Q: The target is an Imm43 family immunity protein from Clostridium, and the binder is a 65-residue minibinder.

Target sequence: MNYFTLQYDMKKYERNGVMAYHSELYGIGMHDIIRGNHLYNWDKRITFNYTPDNGSEITDYICNDFRWLIVSNKFREAFENAHMTGIQYLPLSIINKETGIALGEYYVANICNLIEAVDMGQSEYIELMPGKYVFASFAVKEDKINSFDIFRLKEYNVSILLSEKFKNIIKINKLTGFNFTKVKVV

Starting design: MKVRFRFRFAGQKISVSLDASEWDDEFIDELLEKVRAVAEETGSLNEAQLERLLAFIRRELTAMR

Structure prediction before any mutation:
Amino acid sequence: MNYFTLQYDMKKYERNGVMAYHSELYGIGMHDIIRGNHLYNWDKRITFNYTPDNGSEITDYICNDFRWLIVSNKFREAFENAHMTGIQYLPLSIINKETGIALGEYYVANICNLIEAVDMGQSEYIELMPGKYVFASFAVKEDKINSFDIFRLKEYNVSILLSEKFKNIIKINKLTGFNFTKVKVV
Amino acid sequence: MKVRFRFRFAGQKISVSLDASEWDDEFIDELLEKVRAVAEETGSLNEAQLERLLAFIRRELTAMR
């Protein structure tokens, strides 16, 4: 079965896409979104800003300074209609700094699956200090991931992985702003 | 202060140690030279693999500064 890492589509949107920067966070930290935990203290008043001169094309995945998976309501409806599990949708505002007008309904997609699955022997990496890795490439163990459609890796929790089923839902619903890189599965 | 880096690349393990006071461009250049020297002495990586490793190190450590 094929699996993919998820990125923002920089090739298509780097110059023209909306780029959001955090503003008010109401006690939420940047790394609270990458730990695989359901959040109980989210405040919907959380705000990111953008400036149209830095990009004004609106996408279903909004590029941002925290590299959070910030997604449109179209994304949320597509995956809820597909009965997809493992995502908590956290509402926020993305405000045009020049006009004060918010983009439509947007959410942080908080991925609640954190899976230990890297085959270190078949991966390429720097160990910066004991237990802390940066990967040039990695292989994942199929028997650890075969029950998940969207998840983060415990060994490298900035990475978001998707099943082919998840990727296909993005494609068939024509959701914009997503790039996929096939992952080595062993 | 001594810093030890361990790498796994193309199925090979490489370890280097440096004295580091700051992670500046000079430190990164010294690390790259030490990695190249160890890889060439041991014959552990071919030229393409070595250049890929060195580019990876430069990219990641530059991003950390």
């Amino acid at each position: 079965m094929n699996y993919f890492t998820l990125q923002y589509d920089m090739k298509k949107y780097e110059r023209n896409g909306v780029m959001a920067y955090h503003s008010e966070l109401y006690g939420i930290g940047m790394h609270d979104i990458i730990r695989g935990n359901h959040l109980y203290n989210w405040d919907k008043r959380i705000t990111f800003n953008y400036t149209p001169d830095n990009g004004s094309e609106i996408t279903d995945y909004i590029c941002n300074d925290f590299r959070w998976l910030i997604v449109s309501n179209k994304f949320r409806e597509a995956f809820e209609n597909a009965h997809m599990t493992g995502i908590q949708y956290l509402p926020l505002s993305i405000i045009n700094k020049e006009t004060g007008i918010a983009l439509g309904e947007y959410y942080v997609a908080n991925i609640c699956n954190l899976i230990e699955a890297v085959d270190m022997g078949q991966s390429e990496y720097i160990e910066l200090m004991p237990g802390k890795y940066v990967f040039a490439s990695f292989a994942v163990k199929e028997d650890k991931i075969n029950s998940f459609d969207i998840f983060r890796l415990k060994e490298y929790n900035v990475s978001i992985l998707l099943s082919e089923k998840f990727k296909n839902i993005i494609k068939i619903n024509k959701l914009t702003g997503f790039n996929f890189t096939k992952v080595k599965v062993v | 202060m001594k810093v030890r880096f361990r790498f796994r690349f193309a199925g090979q393990k490489i370890s280097v140690s440096l004295d580091a006071s700051e992670w500046d461009d000079e430190f990164i250049d010294e690390l790259l030279e030490k990695v190249r020297a160890v890889a060439e002495e041991t014959g552990s990586l071919n030229e393409a693999q070595l250049e890929r490793l060195l580019a990876f190190i430069r990219r990641e450590l530059t991003a950390m500064r």

How does the starting design sit on the target?

A: All the structures and binding effects here come from computation rather than measurement. The binder's first strand pairs with a target strand, with backbone hydrogen bonds from binder R6 to target E127 and from binder R8 to target Y125. Along that strand, binder F5, F7 and F9 rest against target L128, I126 and E124, respectively. The binder's second helix adds R52, F56, E60 and M64 to the interface.

Q: The first step mutates the binder with F9->I. Would this variant lose grip on the target?

A: Yes, its grip is predicted to loosen greatly. Binder F9 lies against target E124 and A136, and with isoleucine there is no reliable bound structure. A shorter, branched side chain probably cannot cover the surface that the flat ring does. The starting sequence remains the working design.

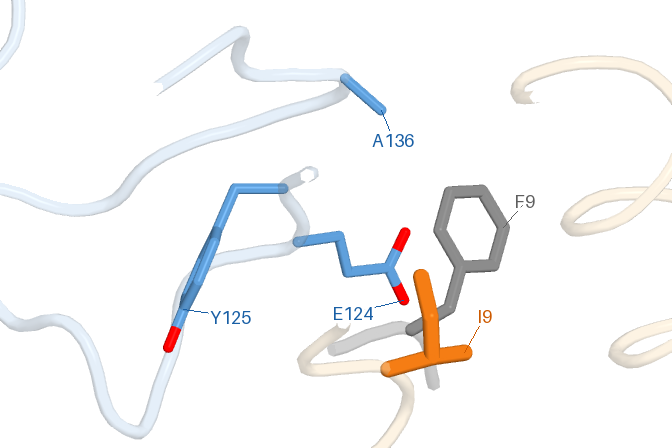
F9->I is shown with target E124, Y125 and A136, with the old side chain in gray, the new one in orange and target residues in blue. The close-ups each come from a single predicted structure, whose polar contacts are dashed; the description keeps to bonds found in a majority of the models.

Q: Is the M64->V variant a stronger binder?

A: No, it is predicted to be weaker. Binder M64, at the end of the second helix, touches target L128. Valine is also hydrophobic but may lack the reach, though the variant's placement is too uncertain to confirm that.

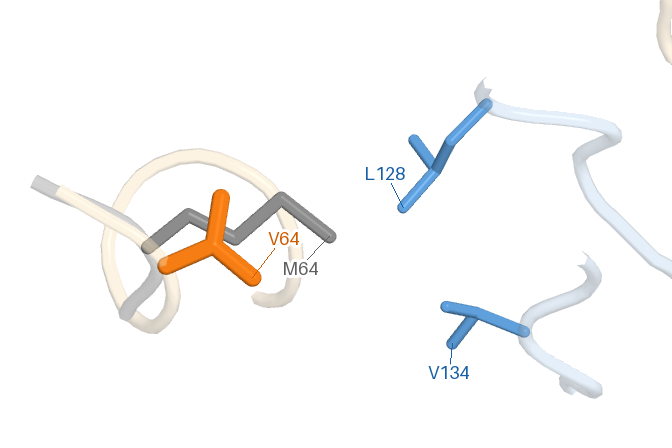
M64->V is shown beside target L128 and V134.

Q: Is F7->N worth pursuing for binding?

A: No, its computed binding is far worse. Binder F7 meets the hydrophobic side chain of target I126, and the variant has no dependable pose. A small polar amide is probably a poor partner for that greasy surface.

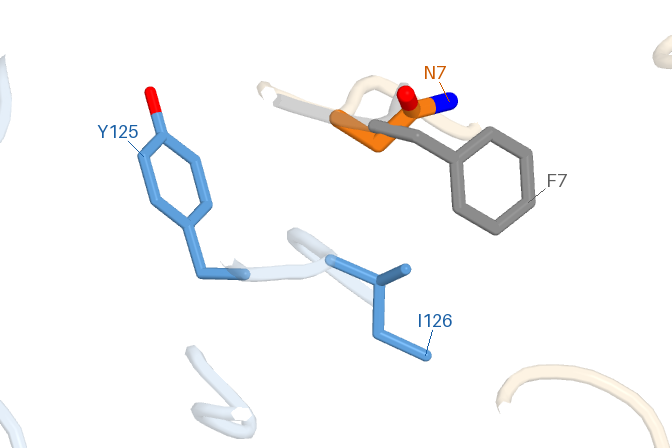
F7->N is shown beside target Y125 and I126.

Q: If A10->D/E22->R were made, would it lose grip?

A: Yes, the expected loss is large. Both are binder loop positions: A10 hydrogen-bonds to target E124 through its backbone, while E22 has no consistent contact. Aspartate near E124 could bring like charges together, but the bound arrangement is unresolved, and neither mutation can be blamed alone.

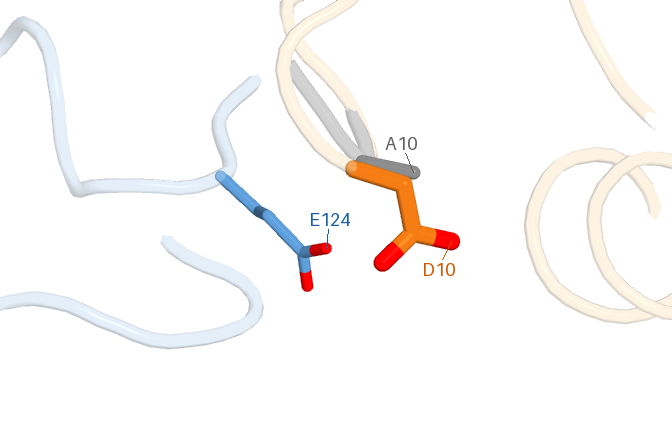
A10->D is shown beside target E124.

Q: Does R52->H make a stronger binder?

A: No, a much weaker one is predicted. Binder R52 reaches from the second helix to form a salt bridge with target E124. The variant cannot be placed with confidence, but histidine is shorter and mostly uncharged, so it probably gives up that pairing.

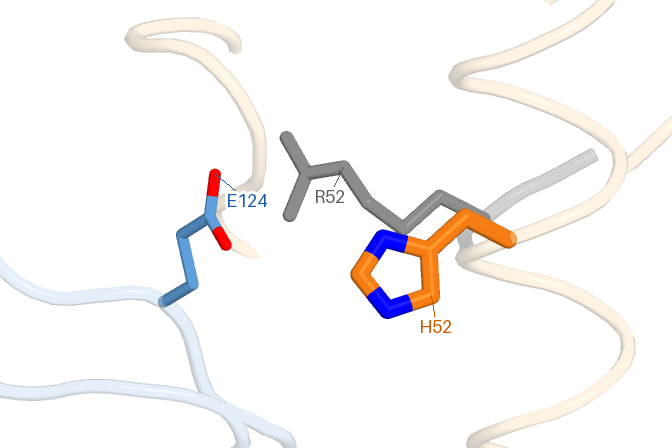
R52->H is shown beside target E124.

Q: Is F56->Y/I57->V worth pursuing?

A: No, it is modelled as binding far worse. Binder F56 nestles among target Y125, I126, V134, F135 and A136, while its helix neighbour I57 only grazes I126. Tyrosine's hydroxyl may fit badly in that largely nonpolar patch, or valine may weaken the helix's packing. With paired mutations and no trustworthy pose, the cause stays open.

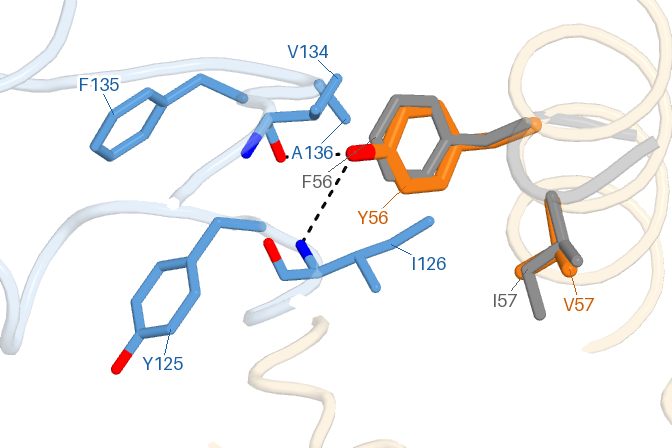
F56->Y/I57->V is shown with target Y125, I126, V134, F135 and A136.

Q: Would R8->H loosen the binder's grip?

A: No, its grip is predicted to tighten. Like arginine, histidine at binder position 8 lies against target G121 and Y125 and keeps the backbone pairing with Y125. The hydrogen bond to the backbone of target G121 gives way to bonds with the backbones of M120 and S123. The compact ring seems to present its polar atoms better to this target loop. R8->H joins the working design.

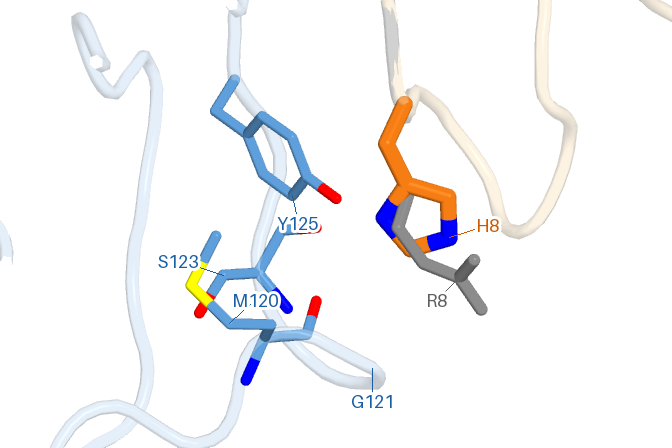
R8->H is shown with target M120, G121, S123 and Y125.

Q: From there, is H8->E a stronger binder?

A: No, it is predicted to be far weaker, and no clear bound pose emerges. Binder H8 hydrogen-bonds to the target loop's backbone. Histidine and arginine side chains can both donate to backbone carbonyls, whereas charged glutamate cannot, which may explain the loss. H8 stays.

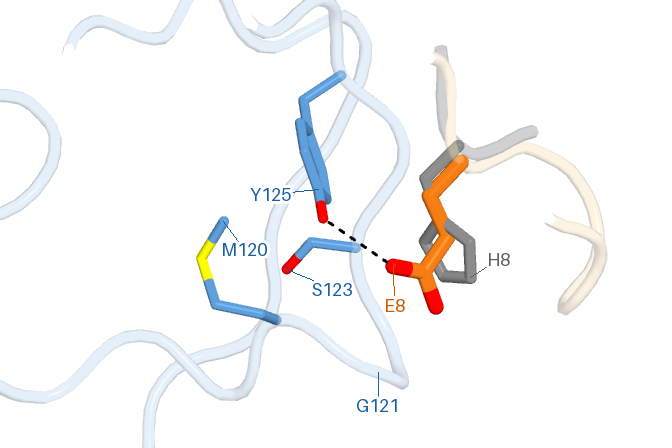
H8->E is shown with target M120, G121, S123 and Y125.

Q: Is F56->V worth pursuing for binding?

A: No, predicted binding falls sharply. Where binder F56 spans target Y125, I126, V134, F135 and A136, valine reaches only A136. Being hydrophobic is apparently not enough without the size to cover the patch.

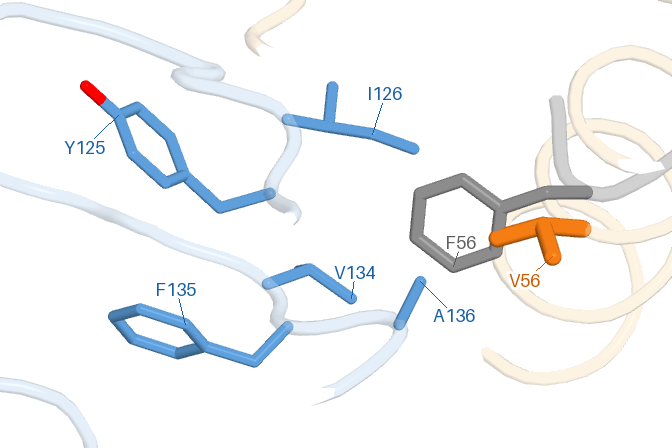
F56->V is shown with target Y125, I126, V134, F135 and A136.

Q: Would the F9->M variant lose grip?

A: Yes, its modelled grip is far looser. Flexible methionine replaces the ring that rests on target E124 and A136, and the binder's position becomes uncertain. Together with the isoleucine result, this suggests that position 9 needs a broad, rigid face.

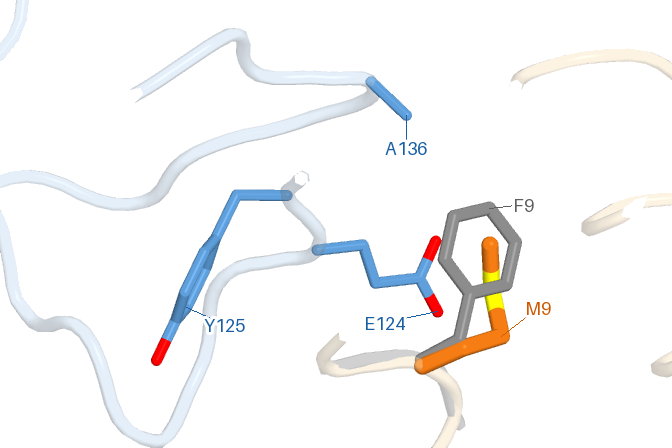
F9->M is shown with target E124, Y125 and A136.

Q: Is E60->A a stronger binder?

A: No, it is predicted to bind about as well. Binder E60, in the second helix, leans on target V134, while alanine only brushes V134 and I126. The glutamate's contact seems to contribute little. The working design keeps E60.

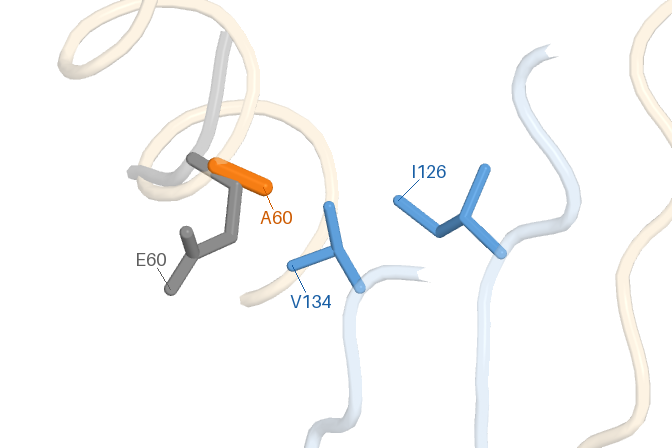
E60->A is shown beside target I126 and V134.

Q: Is F5->S/F56->L worth pursuing?

A: No, it is expected to bind far worse. The binder loses the strand ring that touches target L128 and the helix ring that covers the patch around target V134, and it has no convincing pose. Reduced hydrophobic coverage is a plausible cause, but this step does not separate the mutations' effects.

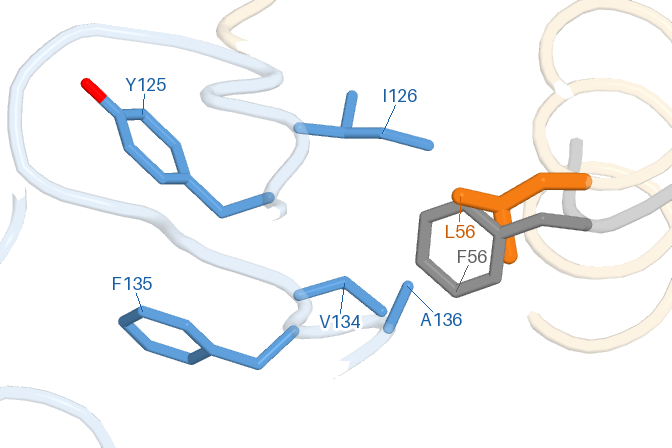
F56->L is shown with target Y125, I126, V134, F135 and A136.

Q: If R6->K were made, would the binder lose grip?

A: No, its predicted grip stays about the same. Binder R6 forms both a backbone hydrogen bond and a salt bridge with target E127. Lysine keeps the backbone bond and lies against E127 without the bridge, suggesting that this salt bridge is dispensable. The working design retains R6.

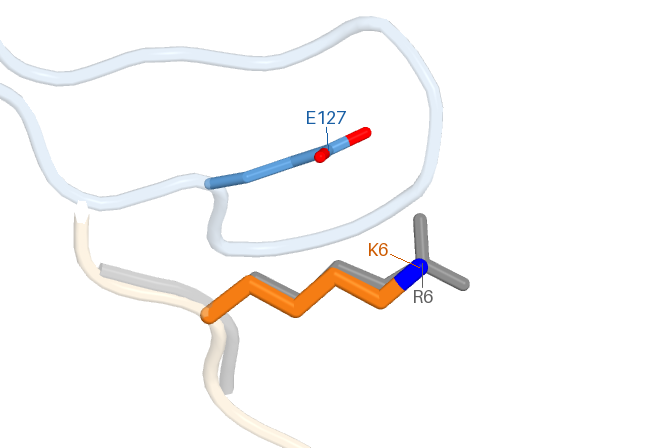
R6->K is shown beside target E127.

Q: Is F7->I a stronger binder?

A: Yes, it is predicted to be stronger. Binder I7 keeps the contact with target I126, and binder I57 now settles against I126 too. Isoleucine suits a strand and, unlike asparagine, preserves a nonpolar surface; its smaller size may also let the helix close in. The working design now carries F7->I/R8->H.

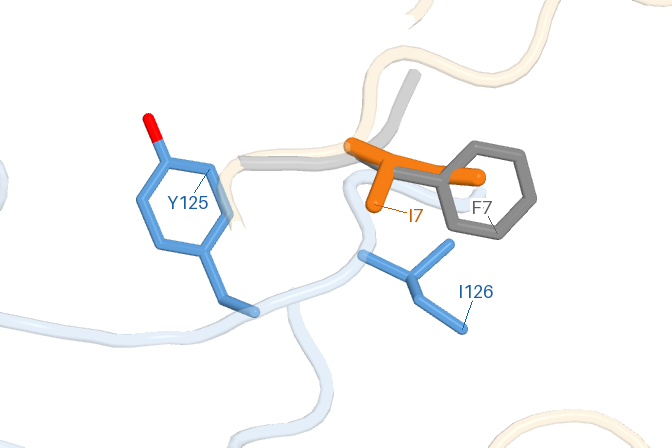
F7->I is shown beside target Y125 and I126.

Q: On this new working design, is F9->M worth pursuing?

A: No, its computed binding is again far worse. Here binder F9 rests against target E124, and methionine does too, so the contacts do not explain the drop. The result does fit a preference for an aromatic ring, and F9 stays.

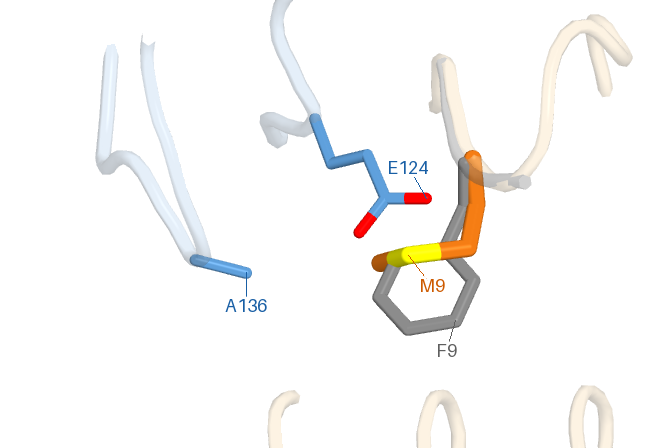
F9->M is shown beside target E124 and A136.

Q: Would F5->Y/F9->W lose grip on the target?

A: No, its grip is predicted to tighten. Binder Y5 keeps the contact with target L128 and adds I126, while binder W9 keeps E124 and reaches A136. Elsewhere, binder M64 gains a contact with target V134, and binder F56 loses its contact with I126. Larger aromatic side chains may cover the target strand more fully, though neither mutation can be credited separately. Both enter the working design.

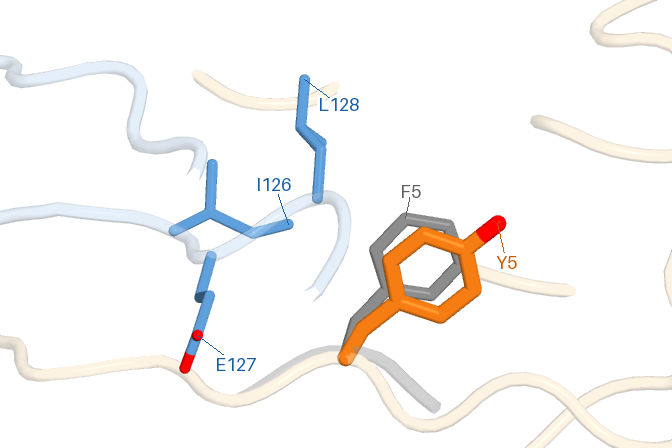
F5->Y is shown with target I126, E127 and L128.

Q: Which design comes out best overall?

A: The one carrying F5->Y/F7->I/R8->H/F9->W. It is predicted to bind far better than the start, and its interface is modelled with confidence. In that complex, binder loop residue W23 also touches target L128, and binder H8 keeps its bond to the backbone of target S123, though not to M120.

Final design: MKVRYRIHWAGQKISVSLDASEWDDEFIDELLEKVRAVAEETGSLNEAQLERLLAFIRRELTAMR

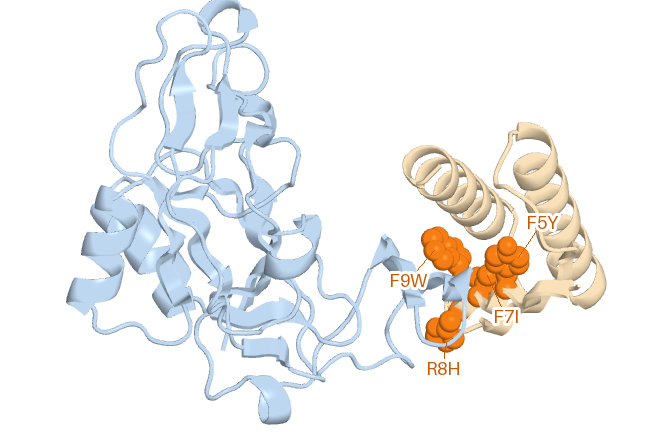
The whole final complex is shown with the target in pale blue, the binder in pale orange and the side chains that differ from the start as orange spheres.

Q: What does this target want from a binder?

A: The predictions favor a strand that pairs with the backbone of target Y125 and E127, with a helix packed alongside. On that binder strand, they favor a nonpolar residue at position 7 against target I126, with isoleucine ahead of phenylalanine, and a hydrogen-bond donor at position 8 facing the target loop, with histidine ahead of arginine. Position 9 appears to need an aromatic ring over target E124 and A136, and the best combination pairs tryptophan there with tyrosine at position 5.

On the binder's helix, the predictions favor keeping R52 for its salt bridge to target E124, F56 for the patch from V134 to A136, and the long side chain of M64 near L128. Lysine at binder position 6 and alanine at 60 are each tolerated without predicted gain.

They argue against isoleucine or methionine at binder position 9, asparagine at 7, glutamate at 8, histidine at 52, and valine at 56 or 64. Serine at 5, aspartate at 10, and tyrosine or leucine at 56 also call for caution, although each appears only alongside another mutation.